Client: The target is an NAD(P)H-dependent oxidoreductase from Actinomycetes, with this sequence: MTTLGYIVGSLSRDSINRRLAQALVAAAPTGCEFVEIPIVGLPQYNPDHDHMYPPAAARLKALIETVDGVVVVTPEYNRTFPGALKNAIDFASRPWGETSWTGKPVALLGTGLNSAGTAVAQSHLRSVLTYCGAQVLGLPETCVPWSEDLFDADGRPSATLSDQLTSFLVATLAHTRRYAA

The starting minibinder is: MIEILSAKLFGADEEEAVYKFLVRFDDGIVRNVAAVQDADGNWEVLGYSGDPLDKEQVEDYLDEHMR

Consultant: Every structure and every effect on binding described here is predicted by computation, not measured.

Client: The first mutation is L46I, in a binder loop where leucine rests against target R59. What happens?

Consultant: By the model, this variant is more likely to bind, and it becomes the reference. I46 keeps R59 and also reaches target L63. Branching closer to the backbone probably lets it cover both that leucine and the nonpolar stem of the arginine.

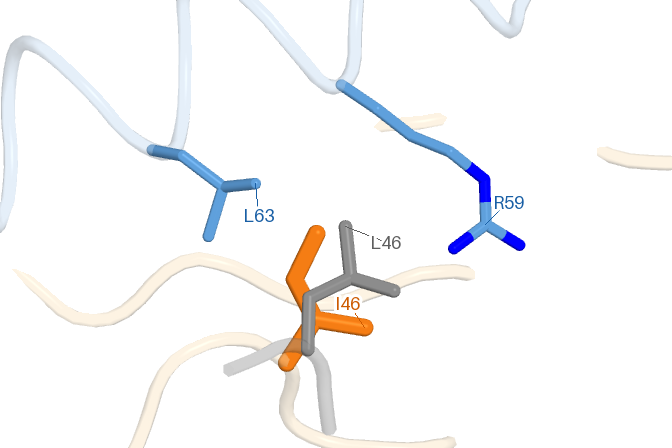
L46I beside target R59 and L63, with the old side chain gray, the new one orange and target residues blue. Here and below, any dashes link polar atoms that lie close in one sampled model; some don't hold up in repeat predictions, and the text doesn't count them.

Client: What about F10L with G11A, in the binder's first strand? F10 lies against target A58, K61, A62 and E65, while G11 only grazes M52, Y53 and A58.

Consultant: Predicted binding becomes far less likely. L10 only brushes A58 and A62, and A11 presses on Y53. Binder L9 loses target M52, and binder A12 loses its backbone hydrogen bond to Y53. Leucine may cover too little helix, or the added methyl may displace the strand; the pair doesn't separate these possibilities.

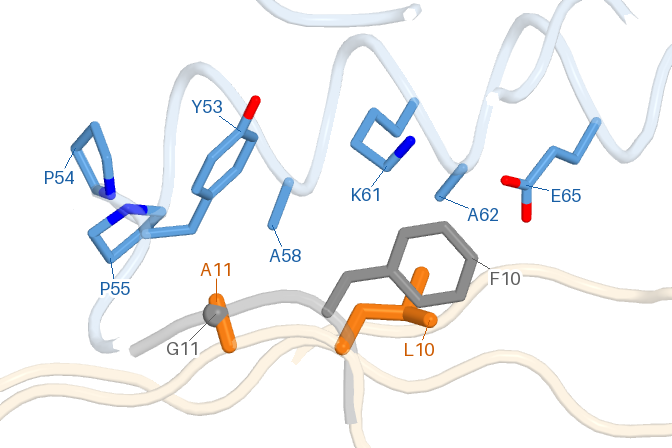
F10L and G11A with target Y53, P55, A58, K61, A62 and E65.

Client: Next come D13S and S49G. Binder D13 touches target P55, and S49 hydrogen-bonds to target T3 and E33.

Consultant: The model rates this variant less likely to bind. Both new residues make only glancing contact, and although binder G50 gains a backbone hydrogen bond to T3, the L9 contact and A12 hydrogen bond disappear. Trimming both side chains may loosen the fit, but neither can be blamed alone.

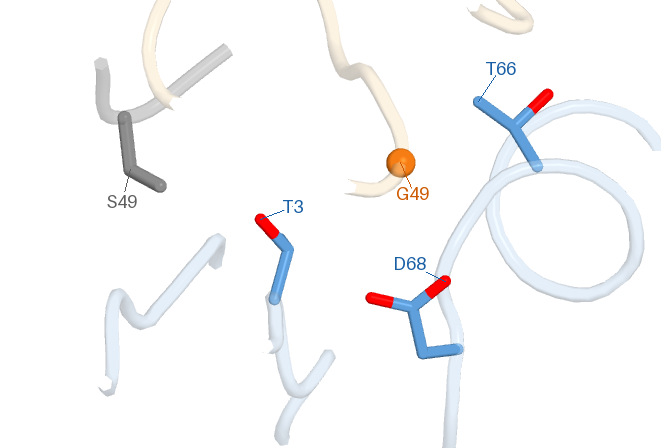
S49G near target T3, T66 and D68, with the old binder laid onto the new pose.

Client: A34, in the binder's third strand, sits against target A62. How does A34L do?

Consultant: It is much less likely to bind, by the model. L34 adds target T66, but around it binder K20 loses T66, I46 loses L63, and S49 loses its hydrogen bond to E33. The larger side chain seems to prop the surfaces apart.

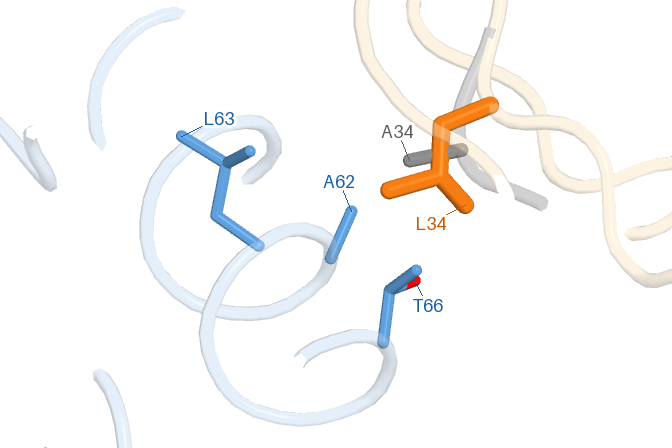
A34L among target A62, L63 and T66.

Client: And E16I? In the binder's second strand, E16 touches target P55 and forms a salt bridge with R59.

Consultant: The predicted chance of binding falls. I16 keeps P55 but cannot make the salt bridge, and binder V18 and V36 lose P55 and R59, respectively. The cost could come from the missing charge or from a branched shape that unsettles nearby packing.

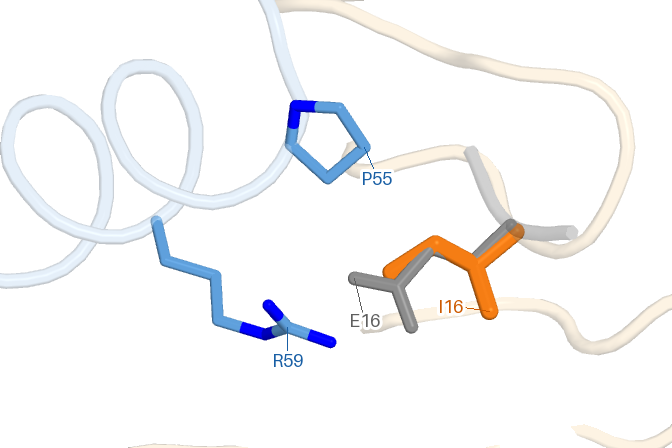
E16I next to target P55 and R59.

Client: What does I46D do, given that the reference's isoleucine lies against target R59 and L63?

Consultant: It makes binding less likely in the model. D46 scarcely reaches either residue and forms no salt bridge with the arginine. This spot apparently rewards nonpolar surface more than an opposite charge.

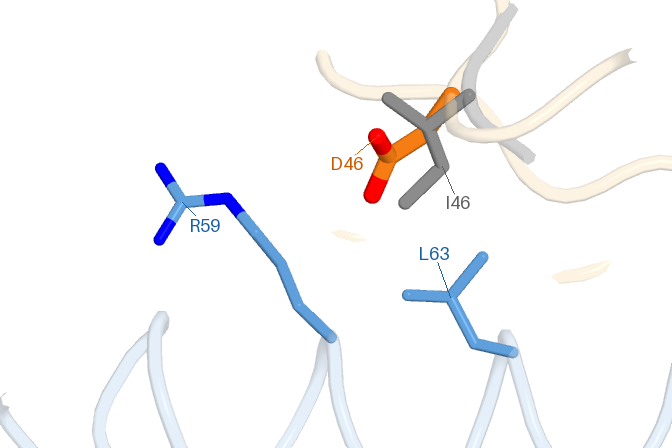
I46D beside target R59 and L63.

Client: Suppose binder A34, against target A62, is mutated to histidine: A34H.

Consultant: That variant is predicted to be less likely to bind, though the drop is smaller than with leucine. H34 touches A62 and T66, while binder V18 and I46 lose R59 and K20 loses T66. Again, extra bulk seems to come at the neighbors' expense.

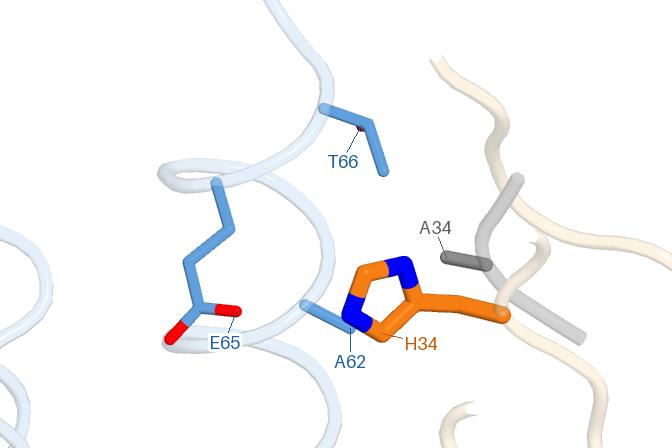
A34H with target A62, E65 and T66.

Client: And A34E, at the same spot against target A62?

Consultant: The model finds binding far less likely. E34 still touches A62 but brings its negative charge close to target E65, and the binder shifts position. New contacts appear, including a salt bridge from binder E44 to R59, but F10 loses A62 and E65, and V18 loses R59. Repulsion probably compounds the crowding.

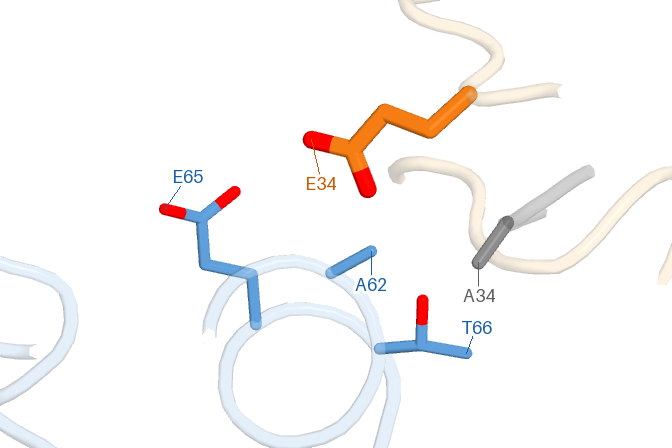
A34E near target A62, E65 and T66.

Client: How does F10W fare? The binder's phenylalanine spans target A58, K61, A62 and E65.

Consultant: Its modelled likelihood of binding drops sharply. W10 holds on to A58, K61 and E65 but misses A62, and binder K20 loses T66. The double ring may be too broad to settle against the helix.

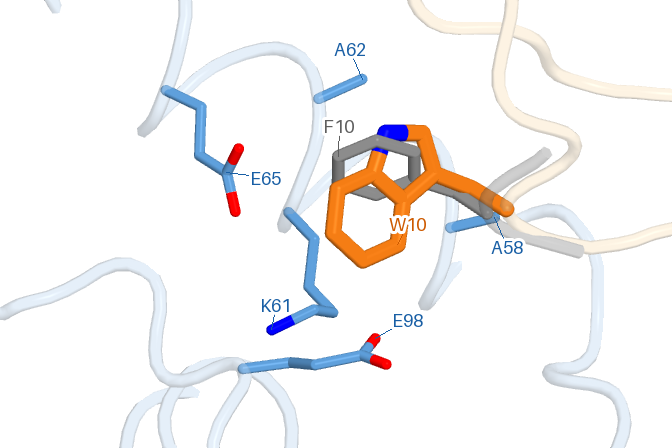
F10W with target A58, K61, A62, E65 and E98.

Client: Now take Y48F with S49A, in a binder loop. Y48 has no lasting target contact, and S49 hydrogen-bonds to target T3 and E33.

Consultant: Together they make the binder more likely to bind, by the model, so both enter the reference alongside I46. F48 still has no stable contact, while A49 rests against T3 and E33. The serine's hydrogen bonds are evidently dispensable, perhaps because a methyl fits there without the cost of shedding water. F48 could also help indirectly, so the credit belongs to the pair.

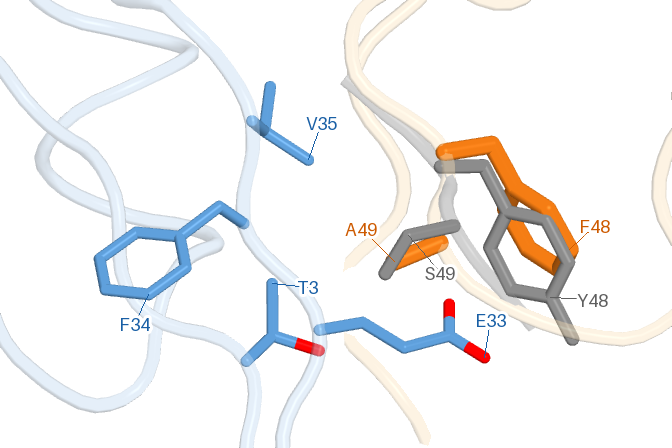
S49A and Y48F near target T3, E33, F34 and V35.

Client: What about E16G, replacing the glutamate that meets target P55 and R59?

Consultant: Binding is predicted to be much less likely. G16 has no lasting contact, binder V18 loses P55, and the backbone hydrogen bonds from binder A12 to Y53 and G50 to E33 both vanish. Glycine removes the packing and may also make the strand too flexible, which could explain the more distant losses.

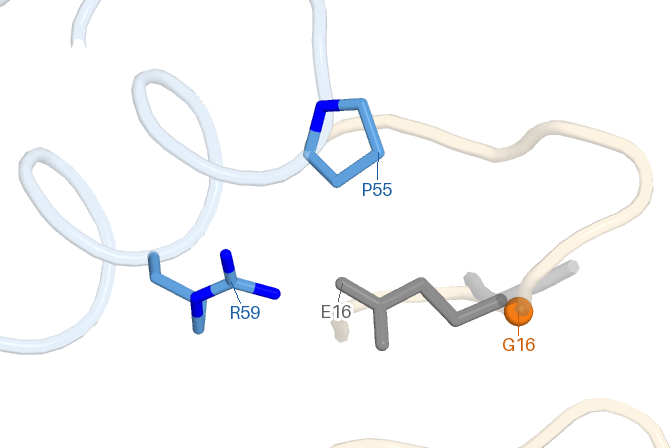
E16G beside target P55 and R59.

Client: Then there is F10M, again replacing the ring that lies on target A58, K61, A62 and E65.

Consultant: The model judges this variant more likely to bind, and M10 joins the reference. It keeps A58, K61 and A62 and gives up E65. The shorter contact list doesn't explain the gain, but a flexible, unbranched side chain may follow the helix surface better than a rigid ring.

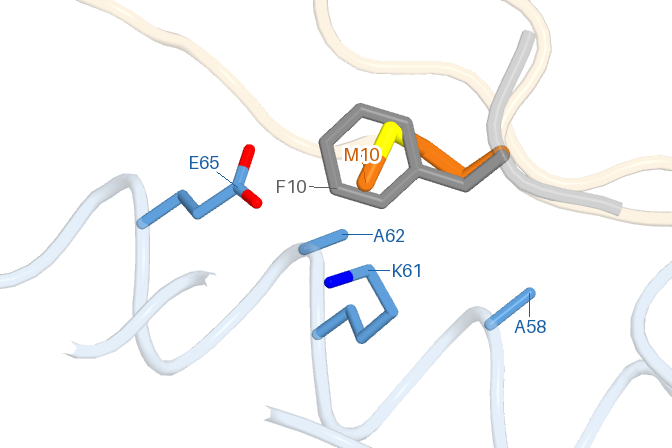
F10M against target A58, K61, A62 and E65.

Client: With binder M10 now on target A58, K61 and A62, what does M10Y do?

Consultant: It leaves the binder far less likely to bind, by the model. Y10 keeps those contacts and even hydrogen-bonds to E65, but binder A49 loses T3 and G50 loses its backbone hydrogen bond to E33. Since phenylalanine was tolerated, accommodating the hydroxyl may be what pulls the loop out of place.

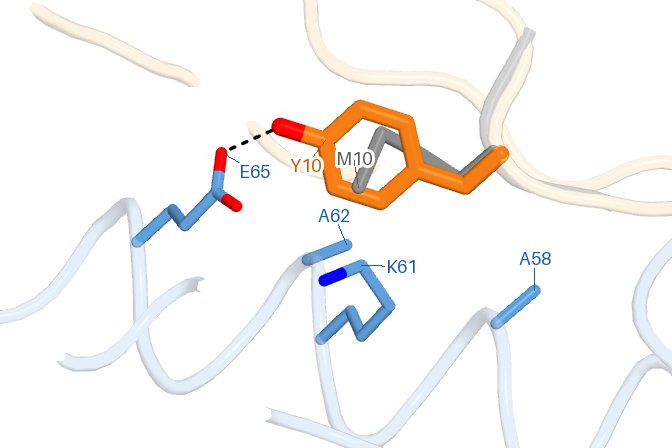
M10Y with target A58, K61, A62 and E65.

Client: How about M10I with A34H? Binder M10 covers target A58, K61 and A62, and A34 also meets A62.

Consultant: This pair is much less likely to bind, according to the model. I10 retains only A58. H34 keeps A62 and hydrogen-bonds to E65, but binder V18 loses R59, and K20 and N32 lose T66. A34H was already unfavorable alone, and isoleucine's shorter reach may add to that, though M10I isn't isolated.

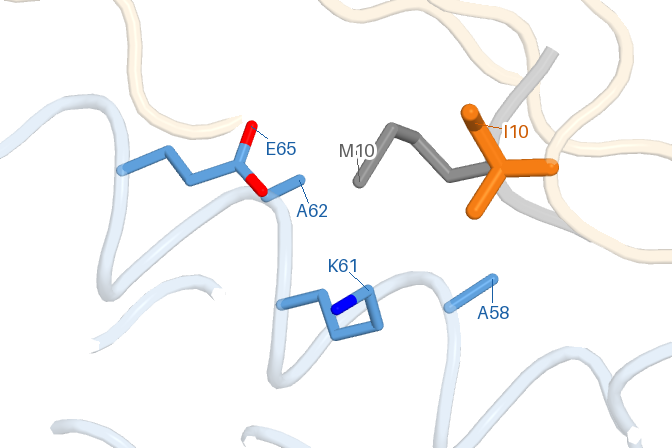
M10I beside target A58, K61, A62 and E65.

Client: And E16Y, in place of the glutamate's contact with target P55 and salt bridge to R59?

Consultant: The predicted likelihood of binding stays about the same, and the reference keeps E16. Y16 lies against P55 with no salt bridge, so the charge is not essential. A ring on proline may make up for it in a way that isoleucine does not and glycine cannot.

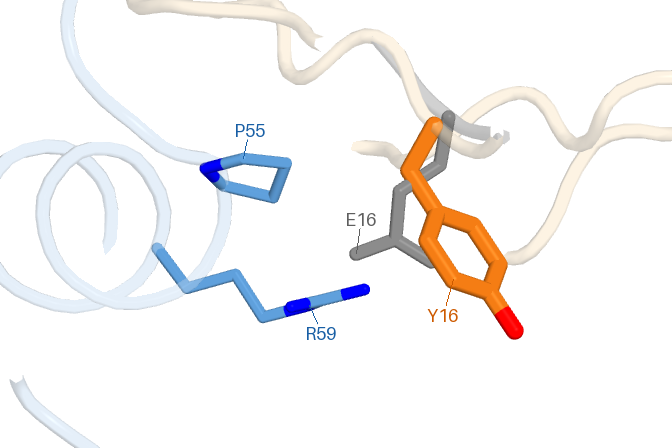
E16Y next to target P55 and R59.

Client: Binder L9, in the first strand, touches target M52. What happens with L9M?

Consultant: By the model, the variant is about as likely to bind as the reference, so L9 stays. M9 touches M52 too, apparently trading one nonpolar contact for an equivalent one.

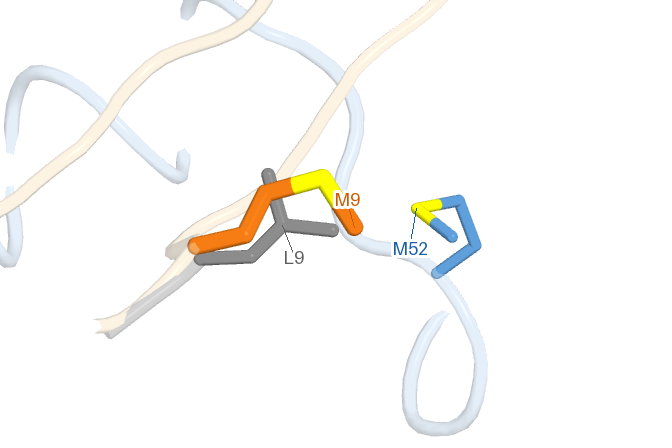
L9M against target M52.

Client: And L9F, putting a ring where leucine meets target M52?

Consultant: The model sees no real change in the chance of binding. F9 keeps M52, while binder K8 switches its salt bridge from target E98 to E65. This position seems tolerant of different hydrophobic shapes, and the reference retains leucine.

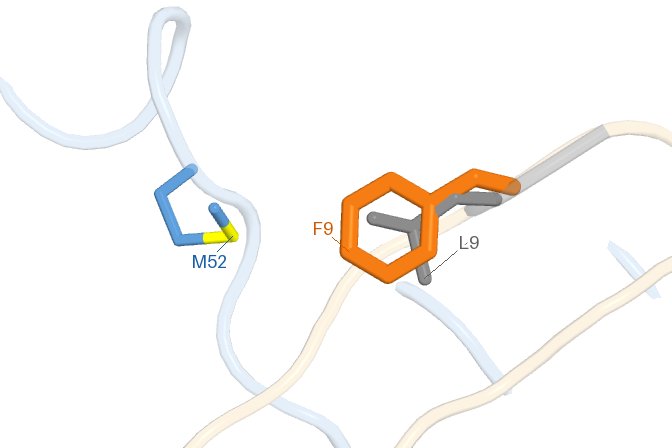
L9F against target M52.

Client: Which design comes out best overall?

Consultant: The one carrying F10M, L46I, Y48F and S49A. By the model, it is far more likely to bind than the starting design, and its interface is confidently predicted. Its sequence is: MIEILSAKLMGADEEEAVYKFLVRFDDGIVRNVAAVQDADGNWEVIGFAGDPLDKEQVEDYLDEHMR

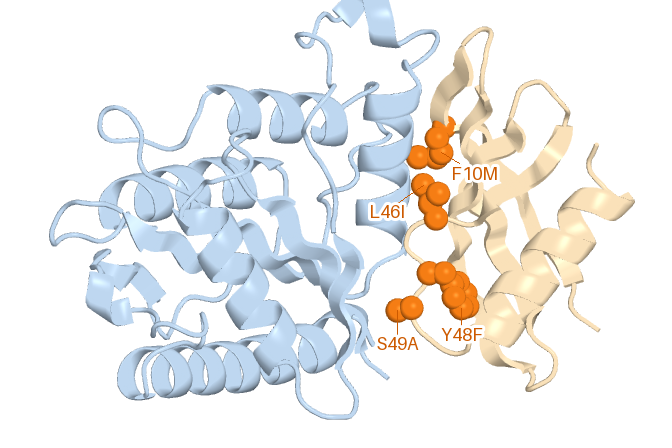
The final complex, with the target pale blue, the binder pale orange and side chains that differ from the start as orange spheres.

Client: So what does this target want from a binder?

Consultant: The predictions favor close, largely nonpolar packing along the target helix from P55 to T66. Binder position 10 does best with methionine across A58, K61 and A62, with phenylalanine workable. Position 34 favors a small alanine against A62, and position 46 an isoleucine on R59 and L63. V18 and V36 complete the packing around R59, though neither was varied.

Around that core, position 16 suits glutamate, which touches P55 and pairs with R59, or tyrosine lying on P55. Position 9 accepts leucine, methionine or phenylalanine against M52. Alanine at 49, introduced together with F48, fits against T3 and E33. The best design also has backbone hydrogen bonds from binder A12 to target Y53 and G50 to E33, and salt bridges from binder K8 to target E98 and K20 to E65.

The predictions disfavor bulk or negative charge at 34, tryptophan or tyrosine at 10, aspartate at 46, and glycine or isoleucine at 16. Leucine and isoleucine at 10 are doubtful, although each came with another mutation. Above all, they discourage gaining a local contact or hydrogen bond at the cost of the fit elsewhere.